Target, the HTH-type transcriptional activator HxlR: MGQRKESDNIRCPLEYGLKIFGSRWNARIICVLSAKEVLRYSELRKQIGNITDAVLAASLKSLIESEIVVRKSYDEVPPRVEYSLSEKGASVVPIIQSICKWSGIFYKL

Starting antibody Fv, numbered sequentially along each chain: VH: DVQLQESGPSLVKPSQTLSLTCSVTGDPVRVNAWSWIRKFPGNRLEYMGFVSERGRPYYNPSLKSRISITRDTSKNQYYLDLNSVTTEDTATYYCANGRGTYWGQGTLVTVSA VL: DIVLTQSPATLSVTPGNSVSLSCRASQSIGLYLHWYQQKSHESPRLLIKYAEIRASGIPSRFSGSGSGTDFTLSINSVETEDFGMYFCQQKNYSTSTFGGGTKLEIK

Here is the predicted structure of the unmutated complex.
Amino acid sequence: MGQRKESDNIRCPLEYGLKIFGSRWNARIICVLSAKEVLRYSELRKQIGNITDAVLAASLKSLIESEIVVRKSYDEVPPRVEYSLSEKGASVVPIIQSICKWSGIFYKL
Amino acid sequence: DVQLQESGPSLVKPSQTLSLTCSVTGDPVRVNAWSWIRKFPGNRLEYMGFVSERGRPYYNPSLKSRISITRDTSKNQYYLDLNSVTTEDTATYYCANGRGTYWGQGTLVTVSA
Amino acid sequence: DIVLTQSPATLSVTPGNSVSLSCRASQSIGLYLHWYQQKSHESPRLLIKYAEIRASGIPSRFSGSGSGTDFTLSINSVETEDFGMYFCQQKNYSTSTFGGGTKLEIK
């Protein structure tokens, strides 16, 4: 049984966007898939770095449920599985670019 | 390897429906977005619309209710229907994935009496 | 209805020189601007997505810049295979328009 009522919903458009970006890992996954276009799980993990399998799997599940990421399974033996952005997911990229540009004014490594 | 190929008539009479098929190999139609674009004489491109990963269509408002984009996931194909064509619909028609990274070769359709 | 105006209509260049192609939007489109190349008898080829990101396999001599209404495609040290048509496209999720194109030709 879920921890929320069926009517628990997003009250405004900002809250929907924060659901997508509420984890820094979601934004990282979107950026990597935008740049590399199609990746297998191990390639995606390598490109992100410093992420556990548990966190990556959970973030991918969430992004697939939100229709941001598409999981493609090919009929092969063994099966080849790839991840890419949907059209909805791709449309988020400029928003993330803007966050990076704004943050770059203030944050320095 | 992903390949897209347009097929359909090369000549359509005014007032008829232009119907095109895009056959996709190397990628499942059911899990991707797919678009139609046309190129008029004089090198003008027009985005006609797309069908989403969930099968929902989105259309160029200038084509209003004349356009229909549908898919058949069992045949791995998607389709363009353009109703009530005129000579102004003469163009090369392209199918492409939503990202614009794979395109068909294009098919010239002439609308002429 | 967003109009994209590309200039110049034709650009003549000697191979080895650099060029810049302009795309201007009738209203702000943020970073939702893409660039395509189309050579004679070929399908369009995606060069730049979201104003500044090169598509996979695109040589580094191609770059994009701009935001809002003013966008530029730059080709550093033009090569003979670069001649052809160049189109900008604005595309968010549901709507899209193309510019009228710039023809890049040998001088």
């Amino acid at each position: 049984m879920g921890q929320r009522k069926e009517s628990d919903n997003i009250r405004c458009p900002l809250e929907y966007g924060l659901k997508i970006f509420g984890s820094r890992w979601n934004a990282r996954i979107i950026c990597v898939l935008s740049a590399k276009e199609v990746l297998r799980y191990s390639e995606l993990r390598k490109q992100i770095g410093n992420i556990t399998d548990a966190v990556l799997a959970a973030s991918l599940k969430s992004l697939i449920e939100s229709e941001i990421v598409v999981r493609k399974s090919y009929d092969e033996v063994p099966p080849r599985v790839e991840y890419s952005l949907s059209e909805k997911g791709a449309s988020v990229v400029p928003i993330i670019q803007s966050i990076c540009k704004w943050s770059g004014i203030f944050y320095k490594l | 390897d992903v390949q897209l190929q347009e097929s359909g008539p090369s000549l359509v009479k005014p007032s008829q429906t232009l119907s095109l098929t895009c056959s996709v190999t190397g990628d499942p139609v059911r899990v991707n977005a797919w678009s139609w674009i046309r190129k008029f004489p004089g090198n003008r491109l027009e985005y006609m619309g797309f069908v989403s990963e969930r099968g929902r269509p989105y259309y160029n408002p200038s084509l209003k209710s004349r356009i229909s984009i549908t898919r058949d996931t069992s045949k791995n194909q998607y389709y363009l229907d353009l109703n009530s064509v005129t000579t102004e619909d003469t163009a090369t028609y392209y199918c492409a994935n939503g990202r614009g990274t794979y395109w068909g070769q294009g098919t010239l359709v002439t609308v002429s009496a | 209805d967003i109009v994209l105006t590309q200039s110049p209509a034709t650009l003549s260049v000697t191979p080895g020189n650099s060029v810049s192609l302009s795309c201007r939007a009738s209203q702000s489109i943020g970073l939702y601007l893409h660039w395509y190349q189309q050579k004679s008898h070929e399908s369009p080829r995606l060069l730049i997505k979201y104003a500044e990101i090169r598509a996979s396999g695109i040589p580094s001599r191609f770059s994009g810049s701009g935001s809002g209404t003013d966008f530029t495609l730059s080709i550093n040290s033009v090569e003979t295979e670069d001649f052809g048509m160049y189109f900008c496209q604005q595309k968010n999720y549901s709507t899209s328009t193309f510019g009228g194109g710039t023809k890049l030709e040998i001088k």

All structures and binding changes here are computational predictions, unconfirmed by measurement.

## Mutant 1

The predicted binding call for VH Val31Pro with VL Tyr32Arg and Lys91Gln is a large loss. In the starting design, which is the current lead, these positions meet target Val70 and Lys72, Ser91 and Pro94, and Glu87, respectively. The mutant has no reliable bound model, but losing an aromatic ring and the salt bridge to Glu87 could both hurt.

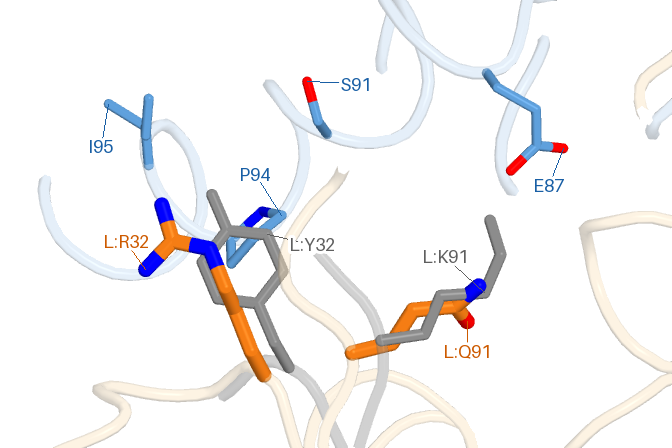
VL Tyr32Arg and Lys91Gln near target Glu87, Ser91 and Pro94, with old side chains gray, new ones orange and target residues blue. Here and below, any dashes link polar atoms that lie close in one sampled model; the discussion ignores those that don't recur across predictions.

## Mutant 2

VH Asp27Gln with VL Tyr50Leu is compared with the current lead, and its predicted binding is far worse. VH Asp27 forms a salt bridge with target Lys72, while VL Tyr50 covers target Ala90, Val93 and Pro94. The mutant's placement is uncertain, though glutamine lacks the charge and leucine the flat face behind those contacts.

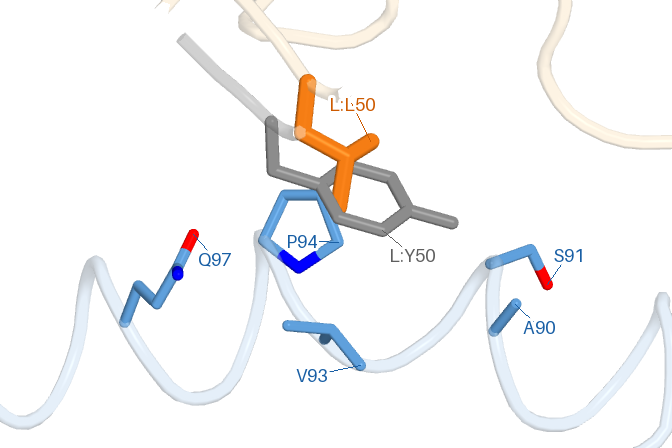
VL Tyr50Leu beside target Ala90, Val93 and Pro94.

## Mutant 3

The binder with VH Ala33Pro and VL Leu31Ile and Tyr50Asp is predicted to fall far short of the current lead. VH Ala33 normally touches target Glu87, and both VL residues touch target Pro94. No dependable complex emerges; aspartate may suit this nonpolar patch poorly, and proline may distort CDR-H1.

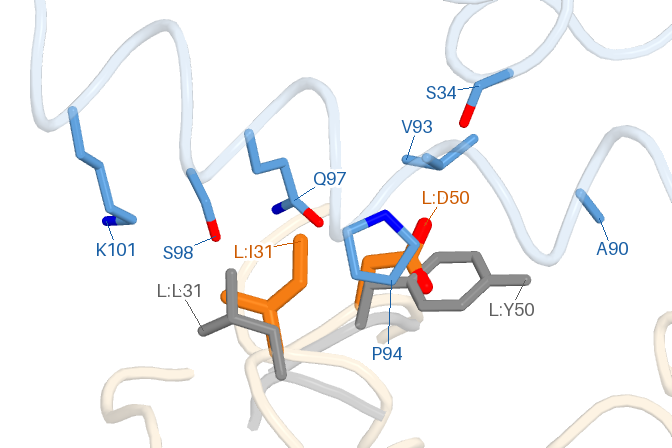
VL Tyr50Asp and Leu31Ile, overlaid on the earlier design's pose, near target Ala90, Pro94 and Gln97.

## Mutant 4

For VH Gly98His with VL Ser56Arg, the computed call is a large loss. The glycine grazes target Glu87, and the serine's backbone hydrogen-bonds to target Glu37. Added bulk may be the problem, but the mutant cannot be placed well enough to tell.

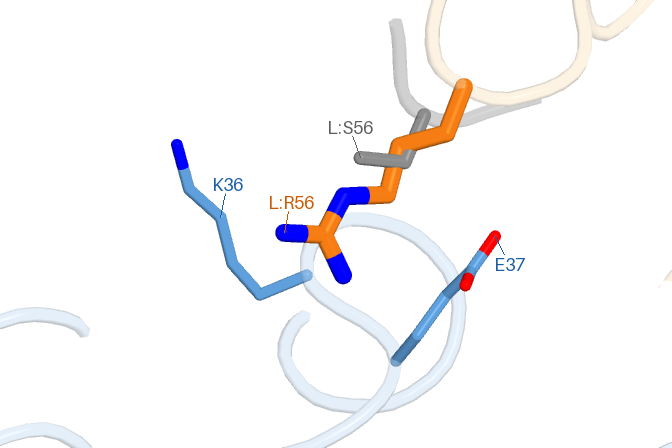
VL Ser56Arg beside target Lys36 and Glu37.

## Mutant 5

With VL Leu31Ile, Tyr50Phe and Ser56Asp, modelled binding is worse than the current lead's. Phenylalanine lacks the hydroxyl for the hydrogen bond to target Ala90's backbone, and VL positions 31 and 50 now touch only target Pro94. VL Asp56 loses the backbone bond to target Glu37, which may repel it. VL Glu52 also lets go of target Gln97 and Lys101.

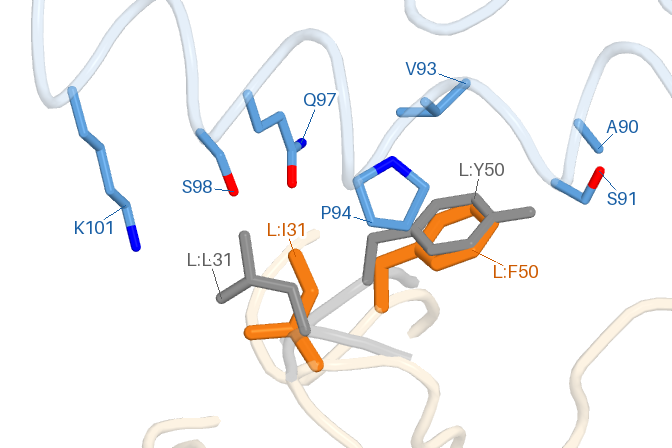
VL Tyr50Phe and Leu31Ile near target Ala90, Pro94 and Gln97.

## Mutant 6

The binder with VH Gly26Glu is predicted to roughly match the current lead, which stays in place. Glycine only brushes target Tyr74 and glutamate finds no lasting partner, suggesting a peripheral position.

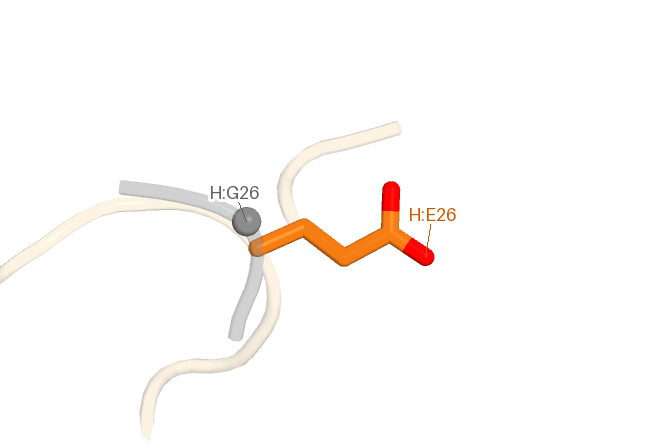
VH Gly26Glu, with no target residue close enough to draw.

## Mutant 7

The predicted call for VH Phe50Tyr, Arg54Asp and Arg99Leu is a large loss. VH Phe50 has no stable target contact, but Arg54 pairs with target Glu67, and VH Arg99 hydrogen-bonds to target Leu85 and Glu87. The new arrangement is unresolved; an acid facing Glu67 and a nonpolar side chain at a polar site are plausible costs.

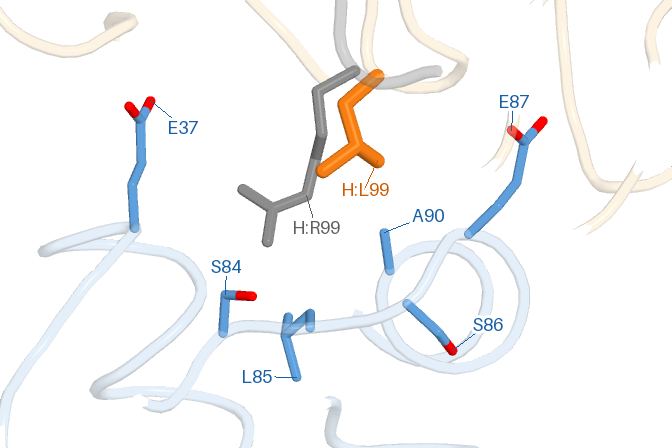
VH Arg99Leu near target Leu85, Ser86 and Glu87.

## Mutant 8

Set against the current lead, VL Tyr32Phe with Glu52Asp is predicted to bind worse. Phenylalanine still rests on target Ser91 and Pro94 but loses the hydrogen bond to Ser91's backbone. The shorter aspartate keeps the salt bridge to target Lys101 but loses the bond to Gln97. New contacts elsewhere, including target Ser73 and Tyr74, apparently do not compensate.

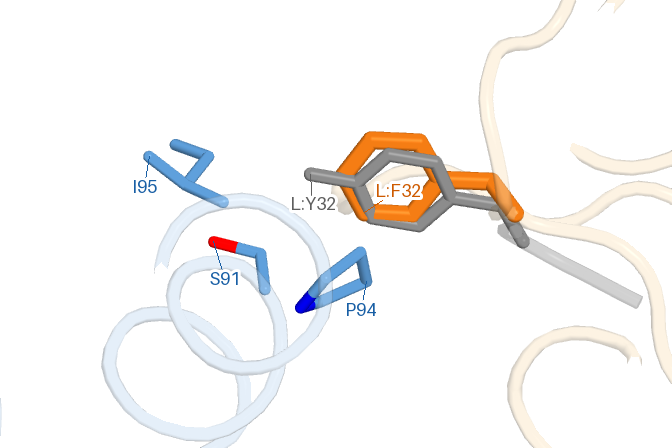
VL Tyr32Phe beside target Ser91, Pro94 and Ile95.

## Mutant 9

The binder with VL Leu31Asp and Tyr93Leu is expected to underperform the current lead by a wide margin. The original leucine lies against target Pro94 and Gln97, and the tyrosine against Glu87 and Lys88. Both mutations could spoil that packing, though there is no trustworthy pose to check.

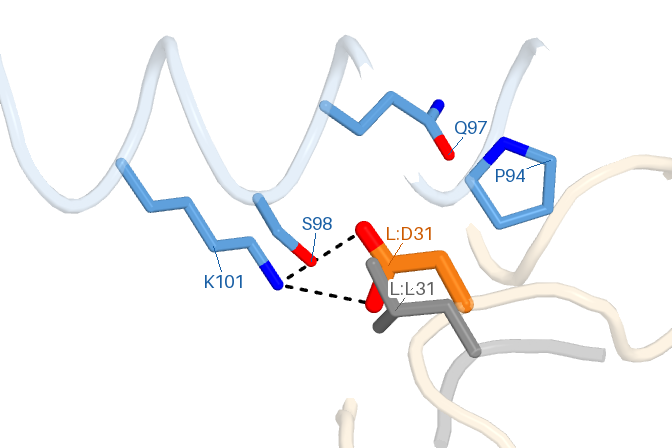
VL Leu31Asp near target Pro94, Gln97 and Lys101.

## Mutant 10

The predicted binding call for VL Tyr50Trp is a gain. Tryptophan gives up the hydrogen bond to target Ala90 but still covers Ala90, Val93 and Pro94, reaches Ser34, and bonds to Gln97 through its own backbone. VL Leu31 also gains contact with target Lys101, and VH Pro28 with target Tyr74. The broader ring probably fits this helical surface better. This mutant becomes the current lead.

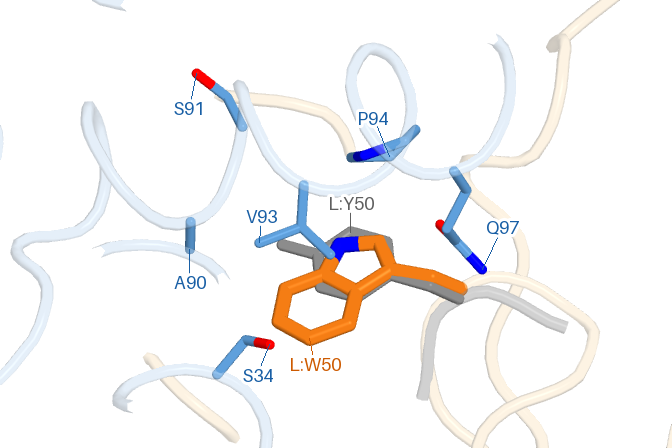
VL Tyr50Trp among target Ser34, Ala90, Val93, Pro94 and Gln97.

## Mutant 11

With VH Glu53Arg and VL Lys91Ile and Asn92Ser, computed binding is far worse than the current lead's. VH Glu53 bonds to target Glu87's backbone despite their like charges, VL Lys91 forms a salt bridge with that glutamate, and VL Asn92 skims target Ser91. The mutant has no convincing pose, but losing the bridge may outweigh any relief of repulsion.

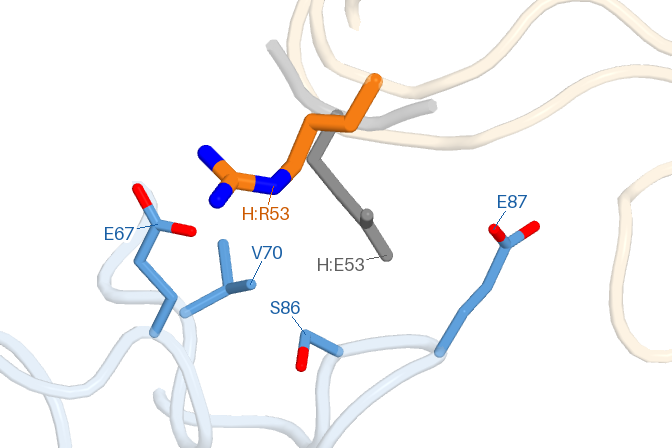
VH Glu53Arg near target Glu67, Ser86 and Glu87.

## Mutant 12

The binder with VH Asn32Val and Arg54Tyr plus VL Tyr93Thr is predicted to underperform the current lead. Valine drops the hydrogen bond to target Lys72, and VH Asp27 loses its salt bridge there too. VH Tyr54 still touches target Glu67, while VH Arg56 takes over the charge pairing. Threonine seems too short to replace tyrosine against target Glu87 and Lys88.

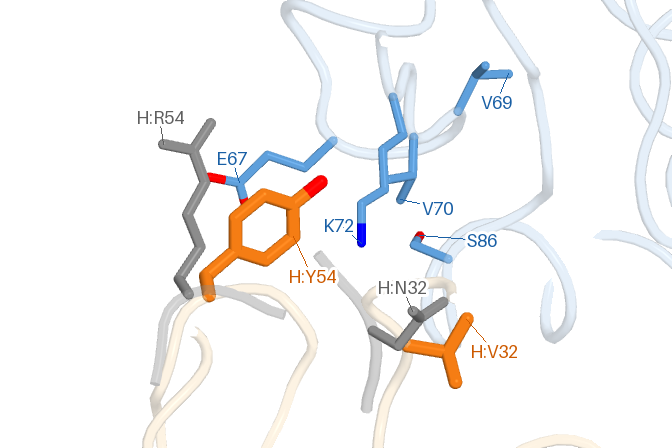
VH Arg54Tyr and Asn32Val near target Glu67, Val70 and Lys72.

## Mutant 13

For VH Arg54Ser with the reversion VL Trp50Tyr, the modelled call is a loss. Serine forfeits the salt bridge to target Glu67. Tyrosine recovers its bond to target Ala90 but gives up Ser34 and Gln97, consistent with the earlier preference for tryptophan.

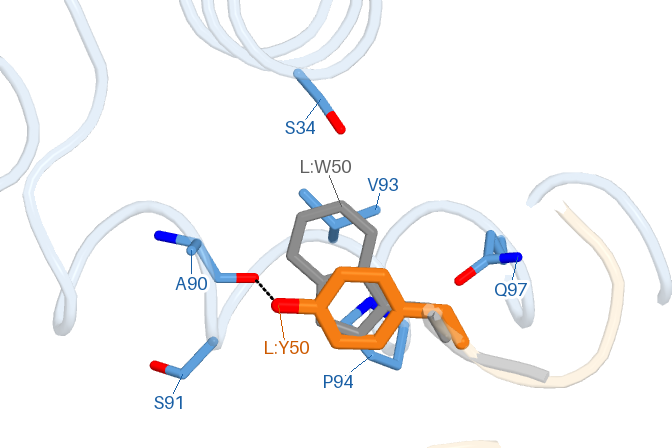
VL Trp50Tyr among target Ser34, Ala90, Pro94 and Gln97.

## Mutant 14

Compared with the current lead, VH Asn32Asp and Arg99Ile with VL Tyr32Phe has far worse predicted binding. Aspartate turns a hydrogen bond to target Lys72 into a salt bridge. Isoleucine, however, replaces arginine's bonds to target Leu85 and Ser86 and its bridge to Glu87 with just a backbone bond to Glu87. Phenylalanine again loses the bond to target Ser91. These polar losses probably dominate.

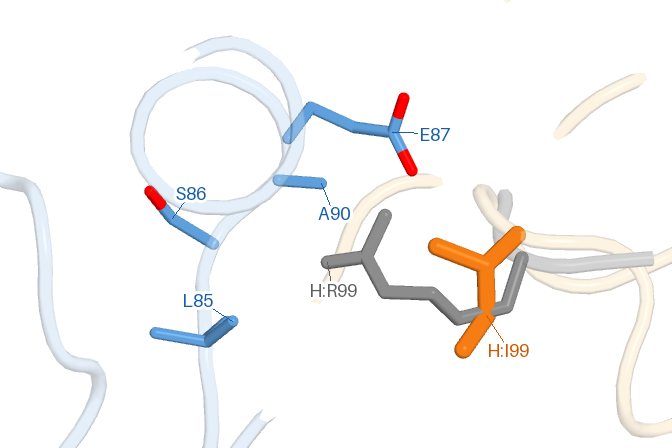
VH Arg99Ile beside target Leu85, Ser86 and Glu87.

## Mutant 15

The binder with VL Leu31Thr, Tyr32Leu and Ile53Leu is predicted to trail far behind the current lead. VL Thr31 trades packing along target Pro94, Gln97 and Lys101 for a hydrogen bond to Gln97. VL Leu32 keeps target Pro94 but loses Ser91, while VL position 53 stays marginal. Thinner coverage of the helix may be responsible, along with the lost bridge from VL Glu52 to target Lys101.

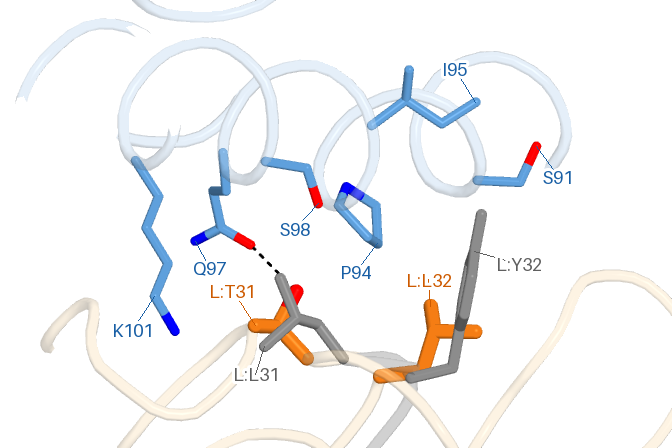
VL Leu31Thr and Tyr32Leu near target Ser91, Pro94, Gln97 and Lys101.

## Mutant 16

The computed call for VH Arg99His with VL Ser56Lys is a gain. Histidine keeps the bond to target Leu85's backbone and exchanges the Glu87 salt bridge for hydrogen bonding and packing. Lysine lies against target Glu37 and bonds to it through its backbone, where serine had only a glancing contact, although VL Lys49 loses its bridge to that glutamate. A closer fit at either site could explain the result. Both mutations join the current lead.

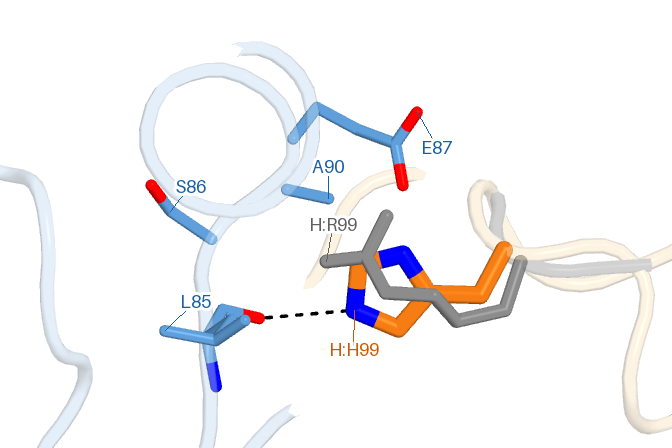
VH Arg99His beside target Leu85, Ser86 and Glu87.

## Mutant 17

With VH Pro28Ile and Asn32Ser plus VL Ile53Leu, predicted binding is better than the current lead's. VH Ile28 settles against target Tyr74, which proline only grazes in that lead. Serine preserves the hydrogen bond to target Lys72, and leucine the contact with Gln97. The added nonpolar packing is a plausible cause, but no mutant isolates it. All three mutations are carried forward.

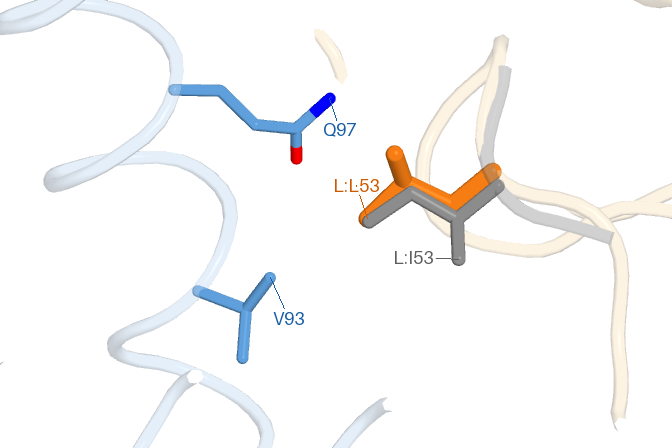
VL Ile53Leu beside target Val93 and Gln97.

## Mutant 18

The binder with VL Leu53Ile, Lys56Ser and Tyr93Gly is predicted to underperform the current lead severely. Isoleucine still meets target Gln97, but serine nearly loses Glu37, and glycine leaves Glu87 and Lys88 without the tyrosine ring. Lost packing and a more flexible CDR-L3 may both contribute.

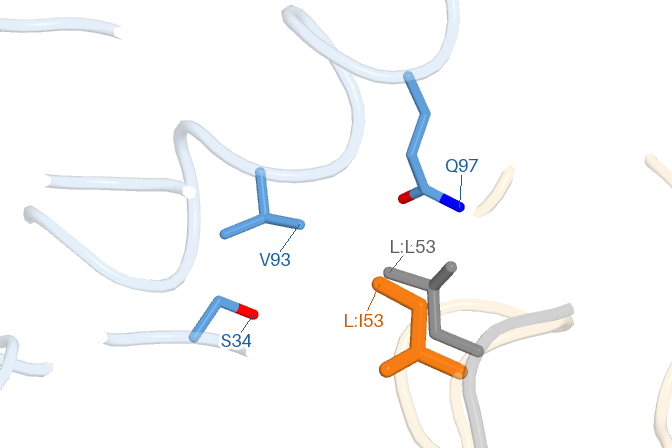
VL Leu53Ile near target Ser34, Val93 and Gln97.

## Final design

Mutant 17 is the best overall and is predicted to bind far better than the start, with a confidently modelled interface. It carries VH Pro28Ile, Asn32Ser and Arg99His, and VL Tyr50Trp, Ile53Leu and Ser56Lys.

Sequence: VH: DVQLQESGPSLVKPSQTLSLTCSVTGDIVRVSAWSWIRKFPGNRLEYMGFVSERGRPYYNPSLKSRISITRDTSKNQYYLDLNSVTTEDTATYYCANGHGTYWGQGTLVTVSA VL: DIVLTQSPATLSVTPGNSVSLSCRASQSIGLYLHWYQQKSHESPRLLIKWAELRAKGIPSRFSGSGSGTDFTLSINSVETEDFGMYFCQQKNYSTSTFGGGTKLEIK

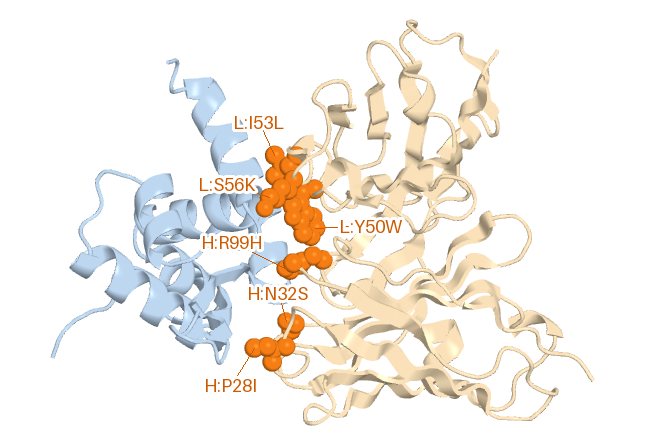
The final complex, with the target pale blue, the binder pale orange and side chains that differ from the start as orange spheres.

## What the predictions favor

Along the target helix from Ala90 to Lys101, the predictions favor broad aromatic and nonpolar coverage from VL Trp50, Tyr32 and Leu31, supported by the tyrosine's hydroxyl and the reach of VL Glu52. Tryptophan is the only gain tested alone; the other preferences are inferred from combined mutations.

Around target Glu87, they favor a hydrogen-bonding VH His99, a positive VL Lys91 and an aromatic VL Tyr93. Farther out, they favor complementary charges: VH Asp27 for target Lys72, VH Arg54 for target Glu67, and VL Lys56 near target Glu37. Small, polar VH Ser32 also suits target Lys72, and nonpolar VH Ile28 suits target Tyr74.

They argue against removing the rings at VL 32, 50 or 93, placing small polar or acidic residues at VL 31, making VH 99 aliphatic, or neutralizing VL 91.